Target, a bacterial GIY-YIG domain-containing protein: MAYHIYILQSIQTGRLYIGQTANLVSRLDRHNAGSVPSTKPYRPWNLIFSKEFLTRTEAIKEENRLKKLKSKDYILKYISAKASRL

Starting binder, a 94-residue minibinder: SEEKRRRLRQAIQGFINYFFLNFGEVIRKSEELQKLKAKLLKAKTPEERLRSARELAKAIAKKESEASPSQKITIKIVKKQLRLNFATLERLNQ

Computed backbone of the complex, before any changes:
């Protein structure tokens, strides 16, 4: 079973949300359906980053690392840098 | 209204970056996909960017038999995201 970290960006506000899930498609659908109270007010959301891990422990470590950055600009630069390597 | 358009452009760019992160190798191996990526990178308006992204996603989906399980999931997400972003653009234009 794979675990994913993911980052959402609010289309209307630019706000970021960082989370983890075993099912990326269903979790994204829940956020945009308004089933998650903390993200409901800022809908709609784009998925802008995800990363797959074999274990939950690794996913939690990465989630915590990203949350500690506390800088929207740094997180967005991190994602953009990864995209440009391709 | 201007601020909302700026935020939409920014959110679309974030989505496009996610798209490139997951399909970079597939795009590099295909002259057709490279041309579509170049068209997307030249697009200036949110509508142009979304239309170009849809074209690229469609062309990648035609190669689905070559896609990894992870890439098939990403194609599904991209299609949902395109619908969402087009719907948002329509609301802003009304």
């Amino acid at each position: 079973m794979a675990y994913h970290i993911y980052i959402l960006q609010s289309i209307q506000t630019g706000r970021l949300y960082i989370g983890q899930t075993a099912n990326l498609v269903s979790r994204l659908d829940r956020h945009n359906a308004g089933s998650v109270p903390s993200t409901k007010p800022y809908r709609p959301w784009n998925l802008i980053f995800s990363k797959e891990f074999l274990t939950r422990t690794e996913a939690i470590k990465e989630e915590n690392r990203l949350k500690k950055l506390k800088s929207k600009d740094y997180i967005l630069k991190y994602i953009s840098a990864k995209a440009s390597r391709l | 209204s201007e601020e909302k358009r700026r935020r939409l452009r920014q959110a679309i760019q974030g989505f496009i970056n996610y798209f490139f992160l997951n399909f970079g190798e597939v795009i590099r191996k295909s002259e057709e996909l490279q041309k579509l990526k170049a068209k997307l990178l030249k697009a200036k308006t949110p509508e142009e960017r979304l239309r170009s992204a849809r074209e690229l996603a469609k062309a990648i989906a035609k190669k689905e038999s070559e896609a990894s399980p992870s890439q098939k999931i990403t194609i599904k997400i991209v299609k949902k995201q395109l619908r969402l972003n087009f719907a948002t653009l329509e609301r802003l234009n009304q």

The site spans the target's strand residues N46 to S50, loop residues I11 to T13, P44 and L86, and helical residues including L24, V25, D29 and A83. The binder meets it with helices 1 and 4. All structures here are computer models, and every outcome is predicted from them rather than measured.

## Trial 1: I73L and L84F

Q: What do I73L and L84F, both in helix 4, do together?

A: The design ranks lower than the start. L73 rests against the target's V25, which I73 only grazes, while F84 trades leucine's contacts with target I11 and P44 for N32. The ring may be too bulky for that hydrophobic spot, though neither edit is tested alone.

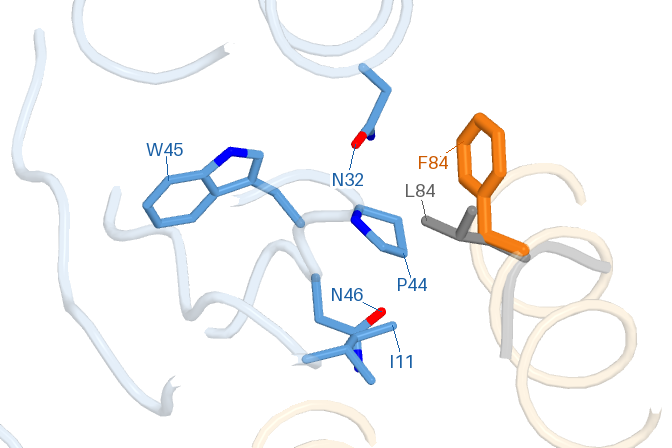
L84F near target I11, N32, P44 and N46, with the old side chain gray, the new one orange and target residues blue. In every panel, a dashed line is a polar contact in that particular model; some don't hold up in repeat predictions, and the text doesn't count them.

## Trial 2: R7H

Q: How does R7H in helix 1 fare?

A: It is predicted to improve binding and is carried forward. Histidine keeps arginine's contacts with target Q12 and T13, adds G14, and shifts the backbone hydrogen bond from Q12 to T13. Binder L8 gains target I11, while binder R28 loses L86. A shorter polar side chain may fit this loop more comfortably.

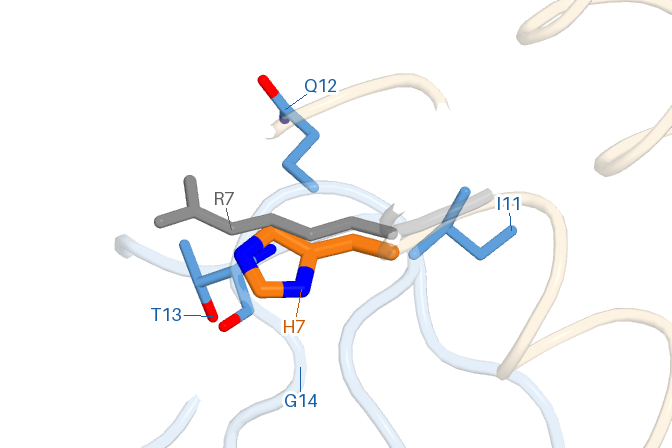
R7H beside target I11 to G14.

## Trial 3: A11M and K76M

Q: What follows from A11M in helix 1 with K76M in helix 4?

A: The ranking holds level, so neither is kept. M11 retains alanine's contacts with target I11 and N46 and also reaches Q9 and G14. M76 lies against target V25 as lysine does. Binder H7 moves its hydrogen bonding from T13 to I11 and Q12, and binder L8 loses I11, so gains and losses may cancel.

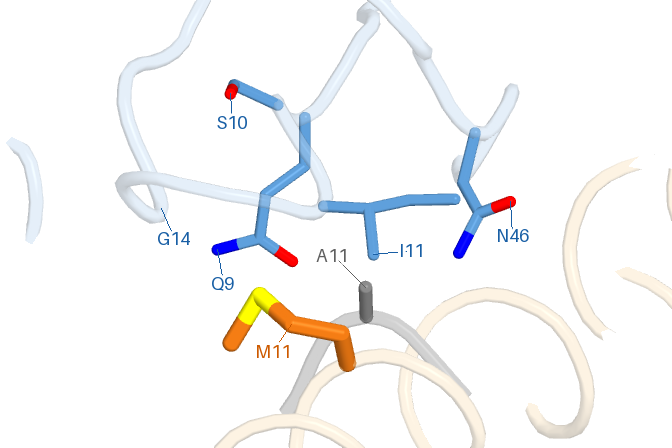
A11M with target Q9, I11, G14 and N46.

## Trial 4: Q81N

Q: What happens when Q81N shortens an amide in helix 4?

A: The design ranks higher and becomes the best design so far. Asparagine keeps the contact with target N46 and the hydrogen bond to the L47 backbone, but no longer leans on L28 or L47. Binder I73 and K80 gain target L24 and L28 respectively, suggesting that the shorter amide lets the helix settle. Binder R28 regains its hydrogen bond to L86, and L8 leaves I11.

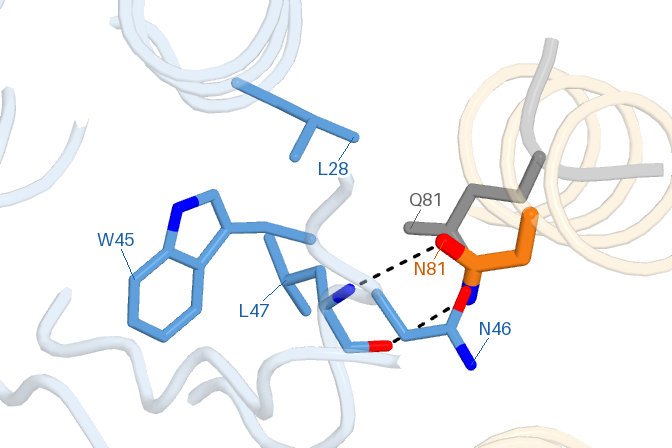
Q81N with target L28, N46 and L47.

## Trial 5: L21I

Q: Does L21I in helix 1 make a difference?

A: Predicted binding is about the same, and leucine stays. Isoleucine still touches target K82 and L86 but exchanges F49 for A83. This patch seems to accept either hydrophobic shape.

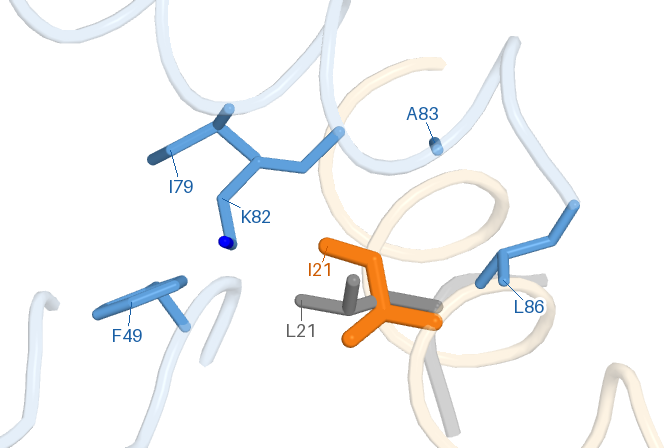
L21I among target F49, K82, A83 and L86.

## Trial 6: F15Y

Q: What comes of adding a hydroxyl with F15Y in helix 1?

A: The edit is predicted to impair binding and is dropped. Phenylalanine sits against target N46, whereas tyrosine only skims N46 and I48. The hydroxyl may displace the ring without finding a hydrogen-bond partner.

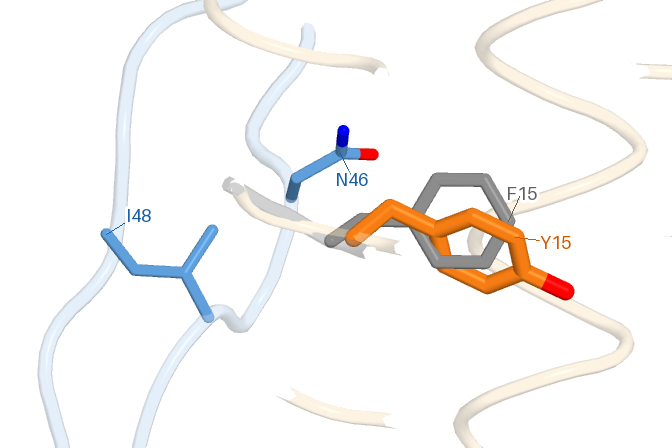
F15Y near target N46 and I48.

## Trial 7: T88V

Q: How does T88V in helix 4 compare?

A: It ranks about equally and is not kept. Valine, similar in shape to threonine but nonpolar, extends the contact from target I11 to Q12 and P44. Binder R28 loses its hydrogen bond to L86, and the wider contact brings no net predicted gain.

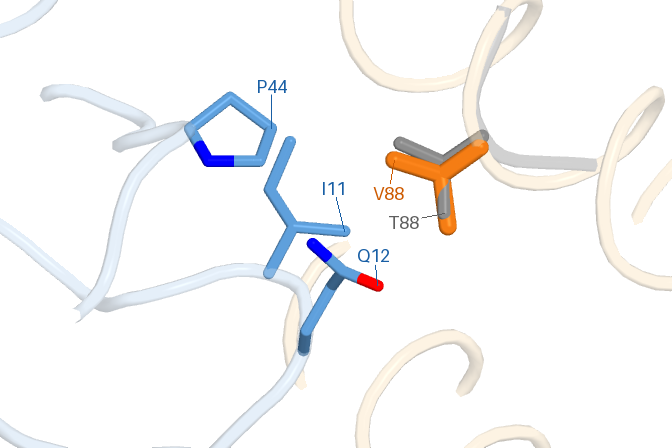
T88V with target I11, Q12 and P44.

## Trial 8: K80D

Q: What does reversing a helix 4 charge with K80D do?

A: The design ranks lower, so lysine remains. K80 lies along target L28 and forms a salt bridge with D29. Aspartate loses both and puts a negative charge beside D29, making repulsion a likely cause. Binder Y18 also loses its hydrogen bond to S50, and I73 its contact with L24.

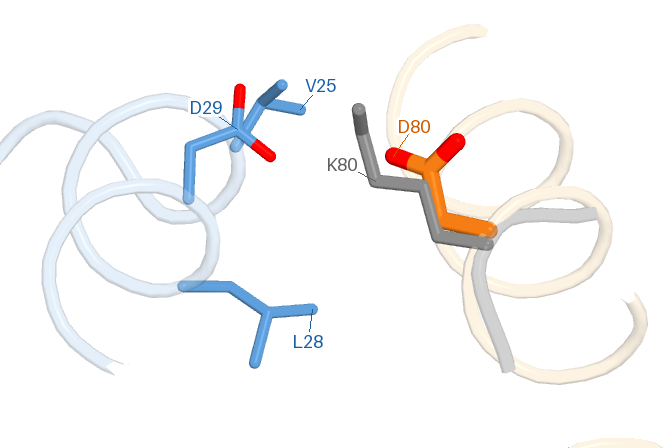
K80D facing target V25, L28 and D29.

## Trial 9: R91H

Q: What is the effect of R91H in helix 4?

A: The ranking is essentially unchanged, and arginine stays. R91 merely brushes target Q12 and P44, and histidine makes no lasting contact, so there is probably little to lose.

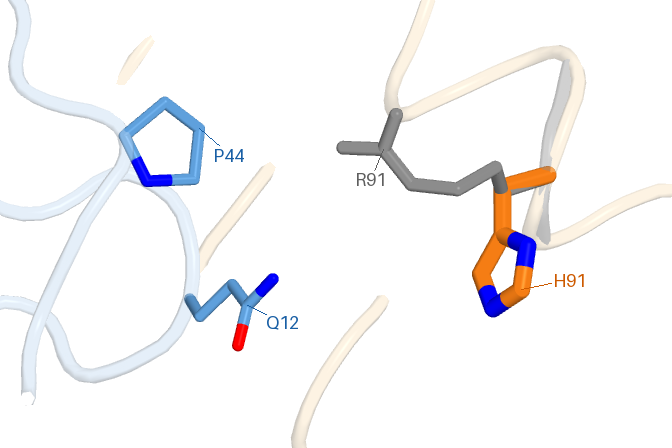
R91H near target Q12 and P44.

## Trial 10: F20L

Q: How does F20L in helix 1 turn out?

A: Predicted binding hardly moves, and the edit is set aside. Phenylalanine only grazes target L86, and leucine has no consistent partner. Binder N17 loses A83 and L21 loses F49 and K82, so the contacts do not explain the level result.

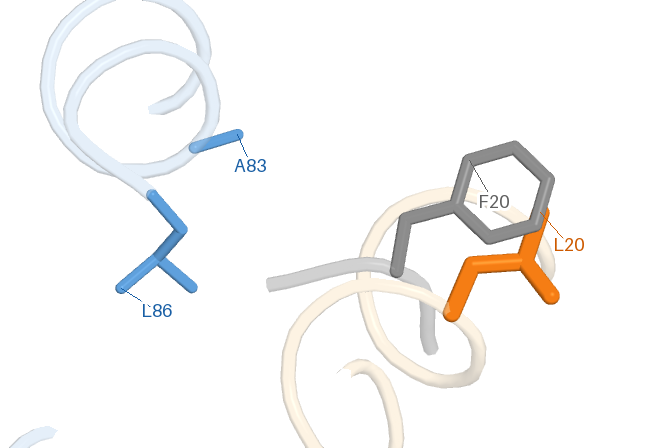
F20L near target A83 and L86.

## Trial 11: Y18F

Q: What happens when Y18F removes a hydroxyl from helix 1?

A: The design ties with the best design so far, which keeps tyrosine. The ring still covers target L47, I48 and F49, but the contact and hydrogen bond with S50 disappear. Binder R28's hydrogen bond and I73's contact with L24 also go. The hydroxyl appears dispensable.

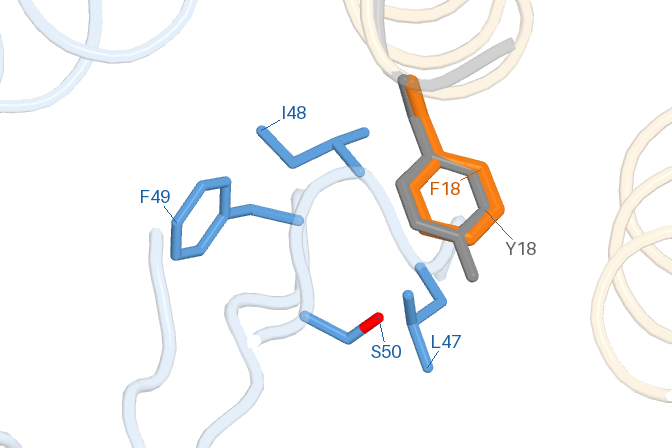
Y18F against target L47 to S50.

## Trial 12: Q10Y

Q: Does Q10Y in helix 1 alter the ranking?

A: Not appreciably, so glutamine stays. Both side chains make only glancing contact with target Q9, leaving the larger ring little to engage.

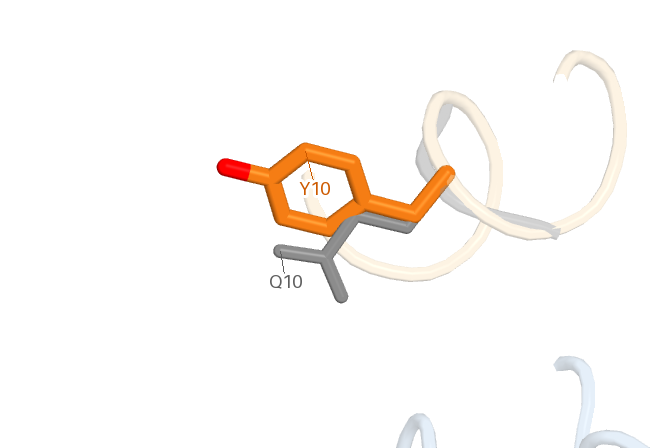
Q10Y, with no target residue near enough to draw.

## Trial 13: H7N

Q: How does H7N in helix 1 compare?

A: It ranks about the same, and histidine is retained. Asparagine still touches target Q12 and T13, with its hydrogen bond going to the backbone of Q12 instead of T13. Those are also the original arginine's contacts, so compactness may matter more than the choice of partner.

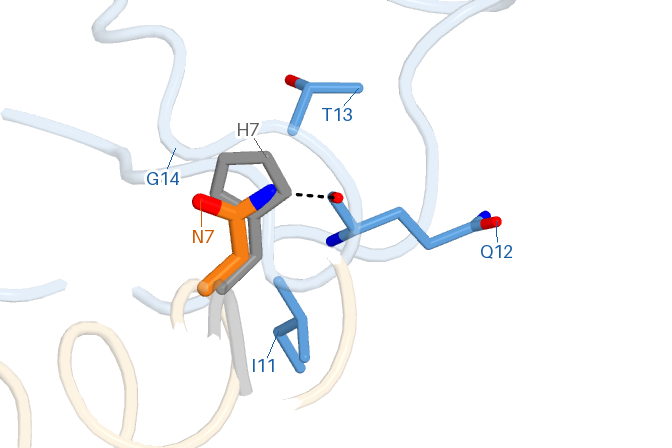
H7N beside target I11 to G14.

## Trial 14: L8I and L84F

Q: What results from L8I in helix 1 with L84F in helix 4?

A: The pair is predicted to impair binding and is discarded. I8 touches target I11 and forms a backbone-to-backbone hydrogen bond with it, where L8 scarcely reaches. F84 keeps leucine's contact with P44 and adds N32. Binder N85 gains I11, but L21 and R28 lose their links to L86. Both designs containing F84 rank lower, which casts suspicion on its bulk without isolating it.

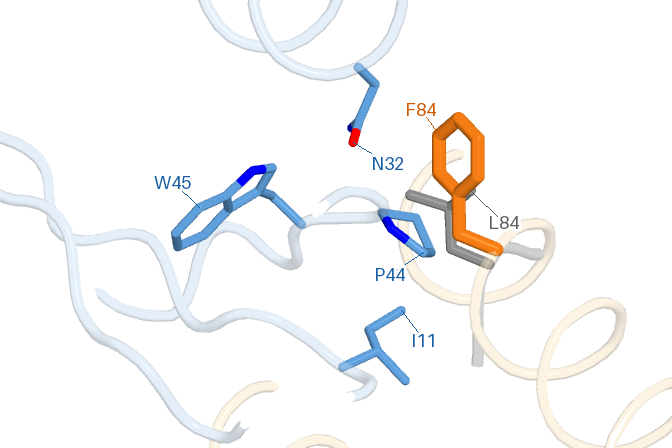
L84F with target I11, N32, P44 and W45.

## Trial 15: Y18F and I73V

Q: What does Y18F in helix 1 do alongside I73V in helix 4?

A: The ranking stays level, and neither edit is adopted. F18 again keeps target L47 to F49 and gives up S50. V73 touches target L24 just as isoleucine does, so the smaller hydrophobic side chain seems sufficient.

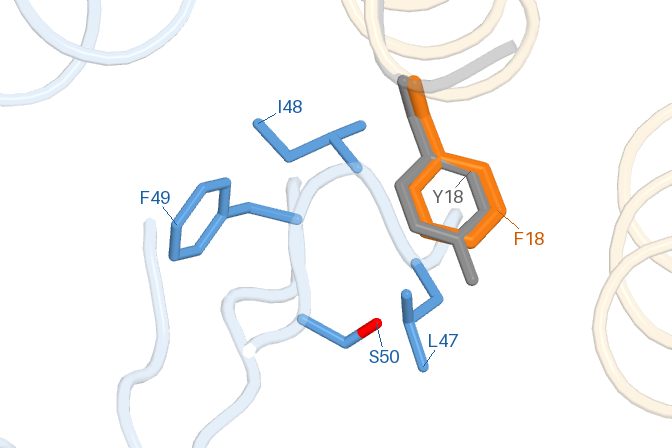
Y18F over target L47 to S50.

## Trial 16: G14S and L84V

Q: How do G14S in helix 1 and L84V in helix 4 fare?

A: Together they rank higher, and both are kept. Where glycine is only in faint contact with target Q9 and I48, serine hydrogen-bonds to Q9 and rests against I48. V84 touches both I11 and P44, where leucine now reaches just P44. Binder L8 gains I11 and K80 gains V25, while R28's hydrogen bond is lost. Either edit, or both, could account for the predicted gain.

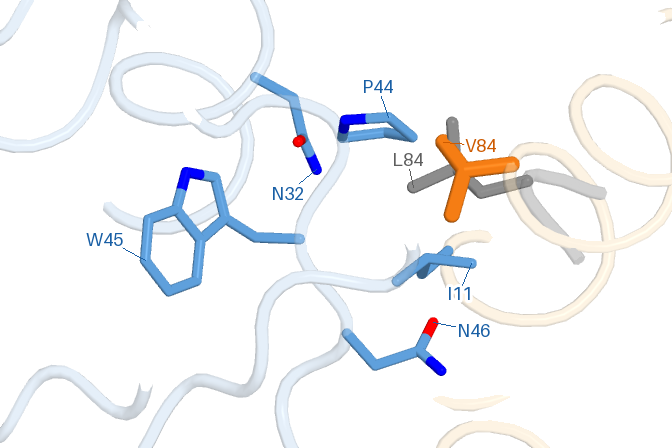
L84V with target I11, N32, P44 and N46.

## The overall best

The best design carries R7H, G14S, Q81N and L84V. It ranks far higher than the start, and its interface is predicted with confidence.

Final sequence: SEEKRRHLRQAIQSFINYFFLNFGEVIRKSEELQKLKAKLLKAKTPEERLRSARELAKAIAKKESEASPSQKITIKIVKKNLRVNFATLERLNQ

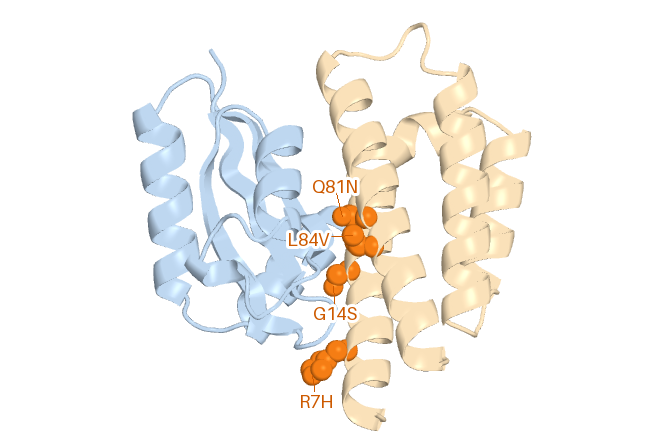
The final complex, with the target pale blue, the binder pale orange and side chains differing from the start as orange spheres.

## What this target wants

In binder helix 1, the predictions favor a compact polar residue at 7 against the target's Q12–T13 loop, an aromatic ring at 18 over L47 to F49, and leucine or isoleucine at 21 near K82 and L86. In helix 4, they favor lysine at 80 opposite D29 and a short amide at 81 bonding to the L47 backbone. Serine at 14 and valine at 84 are favored as a pair.

Binder I77 against the target's L24, V25, L28 and L47, and N85 bonding to N46, also carry the modelled interface but are never varied. The edits at peripheral positions 10, 20 and 91 change little. The predictions argue against a negative charge at 80, tyrosine at 15 and, less certainly, a bulky ring at 84.